Biochemist: What is the target, and where does the binder sit?

Structural biologist: It is a bacterial glutaredoxin domain-containing protein, possibly just one domain of it. The site is mostly loops, with adjoining helices and a little strand. A 90-residue minibinder lays two helices against it. Structures here are computed, as is every verdict on stronger, weaker or unchanged binding; nothing is measured.

Biochemist: The target sequence is: MSKITIYSTATCGYCKMLKSYLQSKDIDYDEKHADQDQKLAEELYEKSGQLGVPFTIIEKEDGTVEKVLGFDRNKINSVLGIA

The starting binder, our first parent, is: NNPNSPEGRRSRRVRRRLGRRLRRLKRRLEEEWLESDSEELRLEIVAYAADVQNNLNALQLPDEELDMIEDYVEREIERYRRALERVRAR

Modelled complex:
Amino acid sequence: MSKITIYSTATCGYCKMLKSYLQSKDIDYDEKHADQDQKLAEELYEKSGQLGVPFTIIEKEDGTVEKVLGFDRNKINSVLGIA
Amino acid sequence: NNPNSPEGRRSRRVRRRLGRRLRRLKRRLEEEWLESDSEELRLEIVAYAADVQNNLNALQLPDEELDMIEDYVEREIERYRRALERVRAR
């Protein structure tokens, strides 16, 4: 089972769309609010090289880590095996 | 939809121009974030940078109302430019 982490902010419309999409597929995720905690903003910058959200990290069971900037539905589907 | 029509070429040109301006603003905000030692200011900058990214994402969607999107994004760019000026004045 993949572990999914989404960095987000309170006003991020595409973050809401991504979360709604995953919820519609009954897919769990953790959320890190980069606009509320300096350490989370630093973590976002460290892992992605930039401050834009949504930024999604998908840790697959085989140990591979995929990183997706923005609401890239095709990439999300491909990594998670959603048709 | 003919991407080589006059309308299609105008749409691509507008999206590229707005995209470059938004990406430049985002990078400038990120530079201020890196240089700031104020936790309050850094969190404010994160919110603006994220908002700029949302407008970048919006420019990638099919545009049936390009003039409205262009006007909206231009107003957002002016808002971000003012925010950057306030950040730098501190």

Each candidate is made from the parent, the best design so far. What does W33M do?

Structural biologist: It is computed to be unfavorable. W33, in the binder's first helix, rests against target A41, E42, Y45 and L51. Methionine makes no lasting contact, and the binder sits differently. A broad ring probably fills this patch better than a flexible chain.

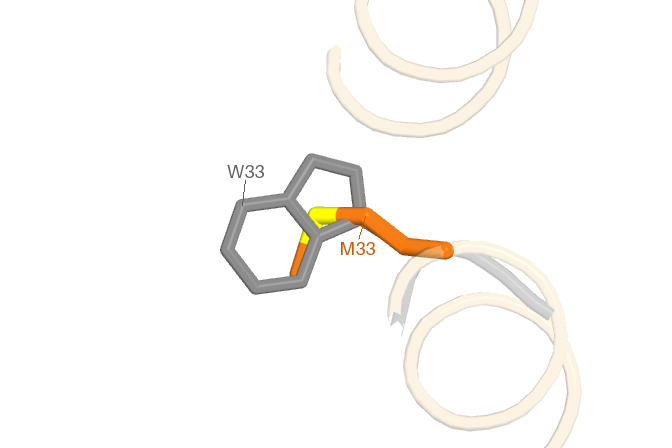
W33M, with the old binder laid onto the new pose: the old side chain is gray, the new one orange, and target residues, blue in other close-ups, are too distant to appear. Dashes in these pictures mark polar contacts in a single prediction; the discussion ignores those that don't recur across predictions.

Biochemist: And E30R, on the same helix?

Structural biologist: This too is computed to be unfavorable. E30 lies against target Q50 and L51 and hydrogen-bonds to the L51 backbone. Arginine touches target Y45 instead. Its side chain cannot accept a hydrogen bond as a carboxylate does, which may explain the loss.

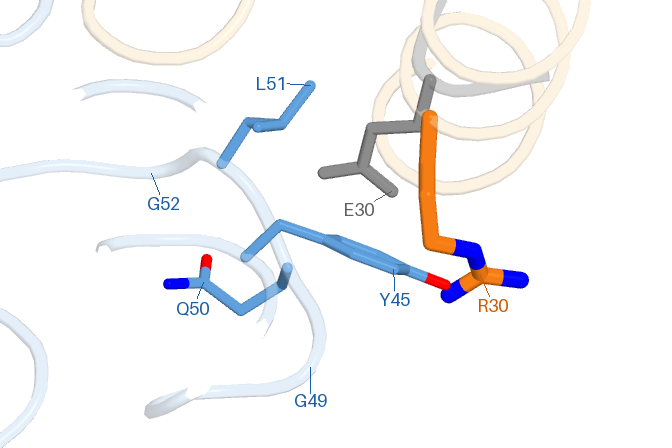
E30R, with target Y45, Q50 and L51.

Biochemist: What about A47N, in the second helix?

Structural biologist: That is computed to be favorable, giving a new parent. Alanine has no steady contact, while asparagine grazes the polar target residues T9, T11 and D35. Binder L43 shifts from target D37 to D35, and binder V46 and N54 lose contact with target L51 and C12, respectively. These mixed changes don't clearly explain the gain.

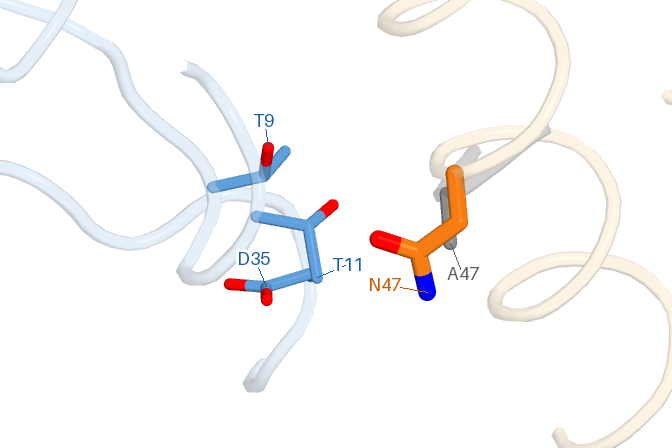
A47N, with target T9, T11 and D35.

Biochemist: How does W33F fare?

Structural biologist: It is computed to be favorable and is carried forward. Phenylalanine gives up target Y45 but keeps A41, E42 and L51, while binder L43 gains target Q36. Taken with methionine, this suggests that an aromatic ring matters, but tryptophan's full bulk is unnecessary.

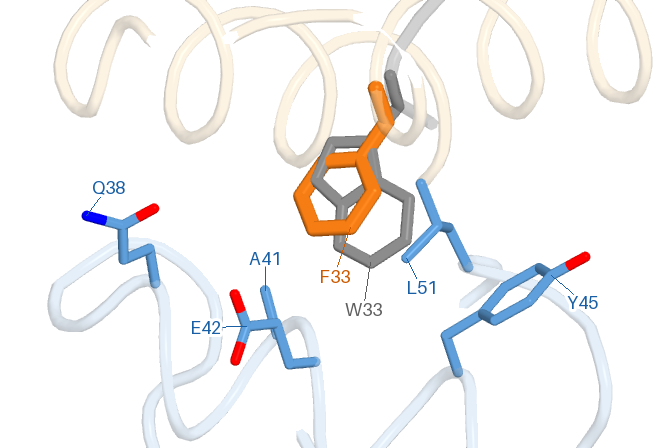
W33F, with target A41, E42, Y45 and L51.

Biochemist: What happens with L34E/N54Q/N57Q?

Structural biologist: This candidate is computed to be strongly unfavorable. In the parent, L34 touches target Y45, N54 hydrogen-bonds to the backbone of target G13, Y14 and V53, and N57 meets target Y14 and G70. The candidate adds a charge and lengthens both amides, but it cannot be placed reliably, and this result alone singles out no replacement.

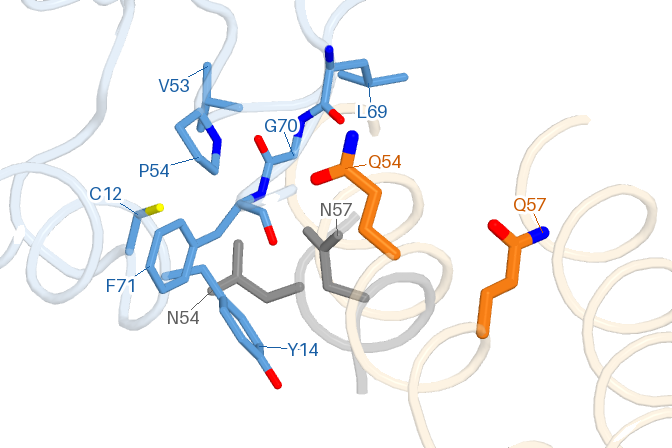
N54Q and N57Q laid onto the parent's pose, with target C12, Y14, V53 and G70.

Biochemist: And E39K/R42F/A50L, all in the second helix?

Structural biologist: Together they are computed to be very unfavorable, with no dependable pose. Parent E39 touches target Q38 near the like-charged D37, R42 hydrogen-bonds to target Q38 and forms a salt bridge with E42, and A50 sits against target T9. Lysine might ease repulsion, but phenylalanine cannot form the bridge and leucine may crowd T9. Their effects can't be separated.

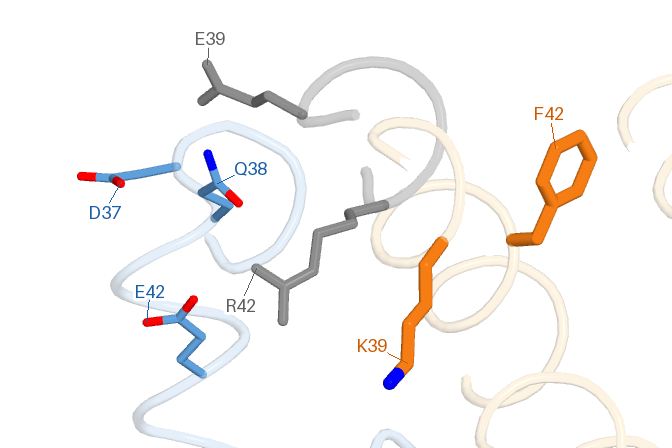
R42F and E39K laid onto the parent's pose, with target D37, Q38 and E42.

Biochemist: What of E30T/L43T/Q53I?

Structural biologist: That set is computed to be strongly unfavorable, and its placement is uncertain. In the parent, E30 bonds to the target L51 backbone, L43 lies along target D35 through Q38, and Q53 touches target G52 and L69. The new side chains all branch near the backbone, so poorer reach or weaker helices could contribute.

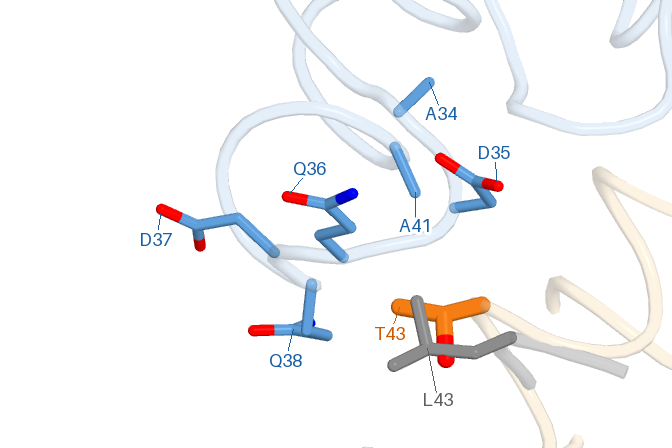
L43T, with target D35, Q36, D37 and Q38.

Biochemist: What does L34E do alone?

Structural biologist: By itself it is computed to be highly unfavorable. Leucine, on the first helix, leans on target Y45. Glutamate keeps that contact and adds a hydrogen bond, while binder L43 loses target Q36 and Q38. The bond probably doesn't repay the cost of partly burying a charge. This replacement could have sufficed to sink the earlier combination.

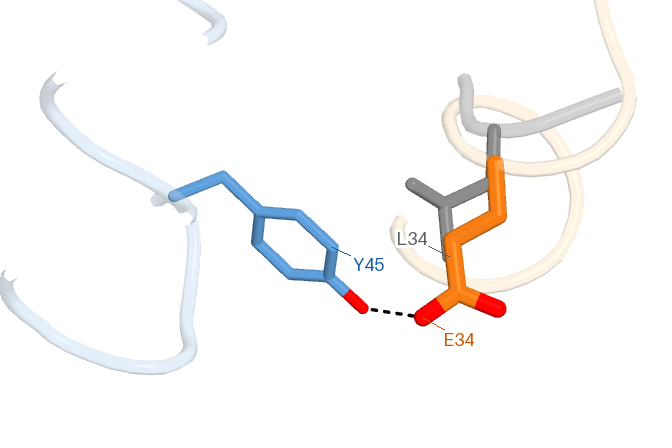
L34E, with target Y45.

Biochemist: How about R28E/A49I/N57M?

Structural biologist: This candidate is computed to be favorable and becomes the parent. Position 28, in the first helix, has no steady target contact either way. In the second, isoleucine offers target L51 more nonpolar surface than alanine does, and methionine keeps target Y14 and G70 while adding P54. Binder K26 settles against target Q50, though binder N54 loses its bond to target V53. Better packing is plausible, but no single replacement can take the credit.

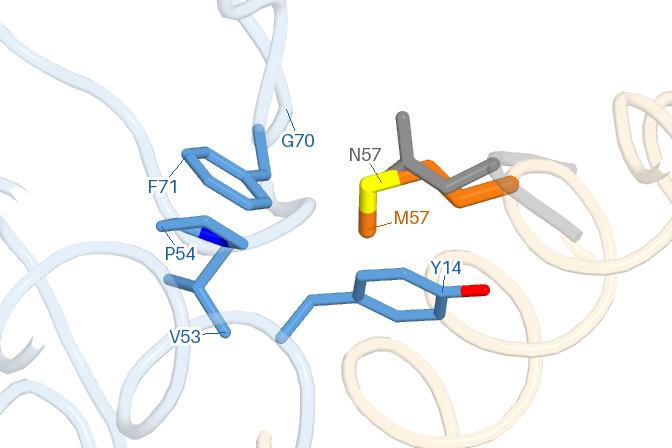
N57M, with target Y14, P54 and G70.

Biochemist: And A50S?

Structural biologist: It is computed to be about neutral, so alanine stays. Serine keeps the contact with target T9 and adds a hydrogen bond to it, perhaps merely replacing one with water.

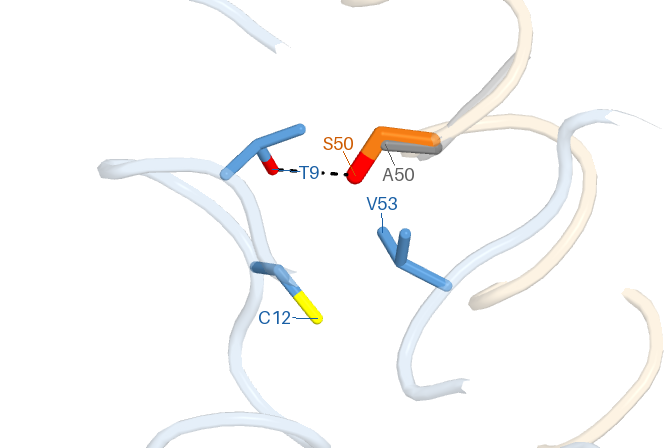
A50S, with target T9, C12 and V53.

Biochemist: What does L34E do in this parent?

Structural biologist: Again it is computed to be highly unfavorable. Glutamate still touches and hydrogen-bonds to target Y45, this time with no contacts lost elsewhere. That strengthens the inference that the ring prefers a nonpolar neighbor.

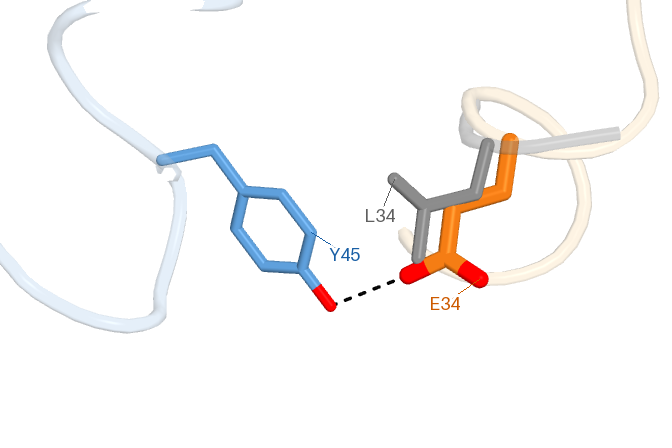
L34E beside target Y45.

Biochemist: What about M57Q?

Structural biologist: Glutamine is computed to be favorable and is kept. It retains target Y14 and G70, trades P54 for F71, and hydrogen-bonds to the F71 backbone. Binder N54 also regains its bond to target V53. Glutamine seems to combine reach that asparagine lacks with an amide that methionine lacks, so it probably wasn't the problem in L34E/N54Q/N57Q.

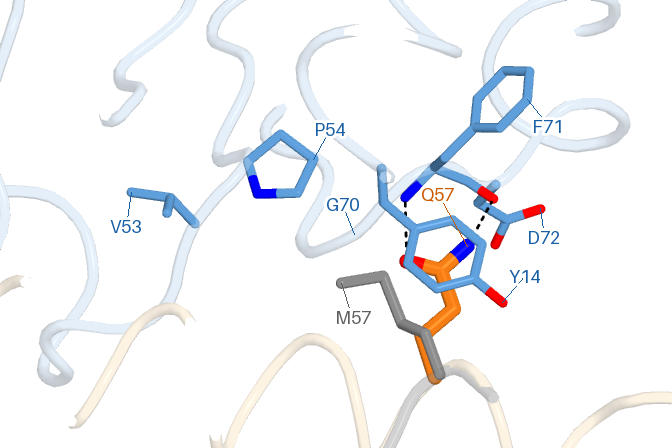
M57Q, with target Y14, P54, G70 and F71.

Biochemist: How does K26R/N54H/A58D fare?

Structural biologist: The combination is computed to be very unfavorable and yields no trustworthy pose. Parent K26 hydrogen-bonds to target Q50, N54 bonds to the target backbone, and A58 just brushes target Y14. Histidine may not fit where the amide does, and aspartate would put charge near a ring, but the individual effects are unresolved.

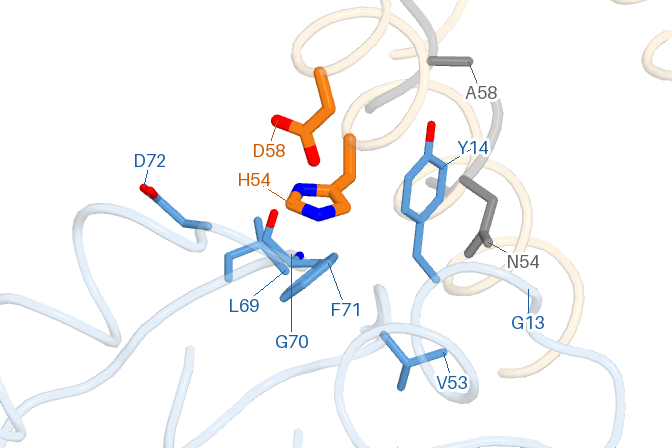
N54H and A58D laid onto the parent's pose, with target G13, Y14 and V53.

Biochemist: And K26R alone?

Structural biologist: It is computed to be strongly unfavorable, despite preserving the charge. Lysine, on the first helix, lies against target Q50 and bonds to it, whereas arginine finds no stable partner. Binder F33 also loses target E42, and binder E39 its bond to the target Q38 backbone. Shape apparently matters here, and this replacement might account for the preceding result.

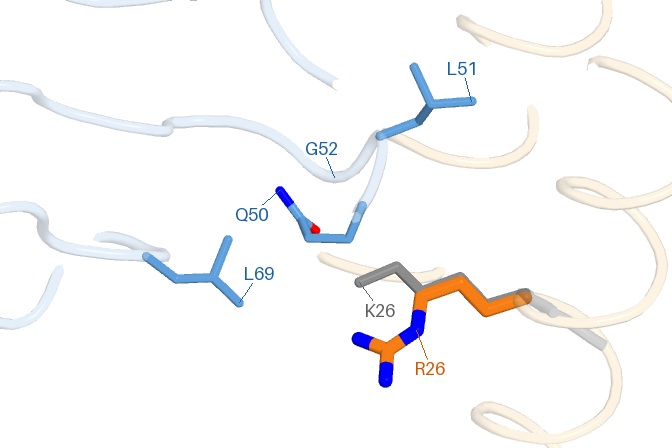
K26R, with target Q50, L51, G52 and L69.

Biochemist: What does Q53L do?

Structural biologist: That is computed to be highly unfavorable. Leucine keeps glutamine's contacts with target G52 and L69 and adds V53. Elsewhere, binder K26 loses packing against target Q50, binder V46 loses target D35, and binder E39 loses its backbone bond to target Q38. A branched, nonpolar side chain may disturb how the helices sit.

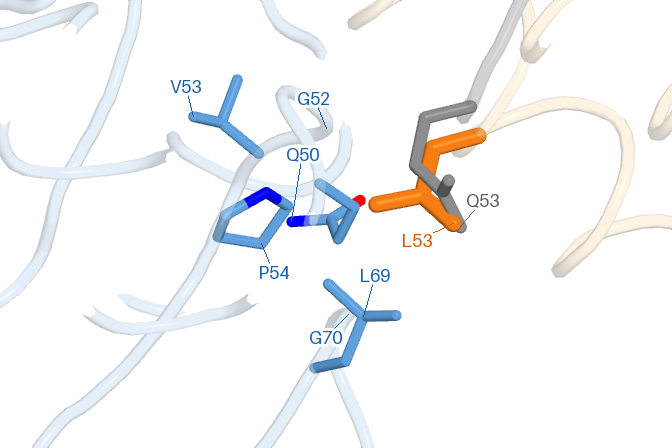
Q53L, with target G52, V53 and L69.

Biochemist: And E30D?

Structural biologist: It is computed to be strongly unfavorable, with no reliable placement. Aspartate keeps the charge but is a methylene shorter, so it probably cannot reach past target Q50 to the L51 backbone as glutamate does.

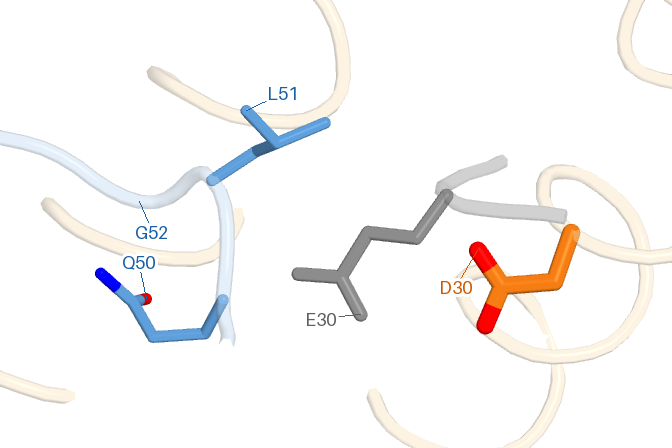
E30D laid onto the parent's pose, with target Q50, L51 and G52.

Biochemist: Which design is best overall?

Structural biologist: The one carrying R28E/W33F/A47N/A49I/N57Q. It is computed to be far more favorable than the start, with a confidently predicted interface.

Its sequence is: NNPNSPEGRRSRRVRRRLGRRLRRLKRELEEEFLESDSEELRLEIVNYIADVQNNLQALQLPDEELDMIEDYVEREIERYRRALERVRAR

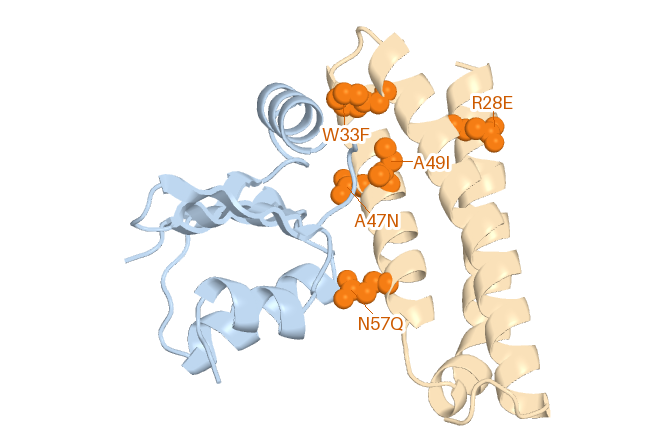
The whole final complex, with the target pale blue, the binder pale orange, and side chains that differ from the start as orange spheres.

Biochemist: So what does this target want from a binder?

Structural biologist: On the first helix, the predictions favor lysine at 26 for target Q50, glutamate at 30 for the target L51 backbone, phenylalanine at 33 against target A41, E42 and L51, and leucine at 34 against target Y45.

On the second, they favor amides: Q53 beside target G52 and L69, with N54 and Q57 bonding to the target backbone. Small alanine or serine suits position 50, and asparagine is preferred to alanine at 47. The best design also has the R42 salt bridge and nonpolar L43 and I49, though these positions, like 54, are never changed alone.

The predictions argue against methionine at 33, glutamate at 34, leucine at 53, and arginine at 30. Even the conservative-looking K26R and E30D are costly. Here, keeping a charge or adding a contact seems to count for less than having the length and shape to fit.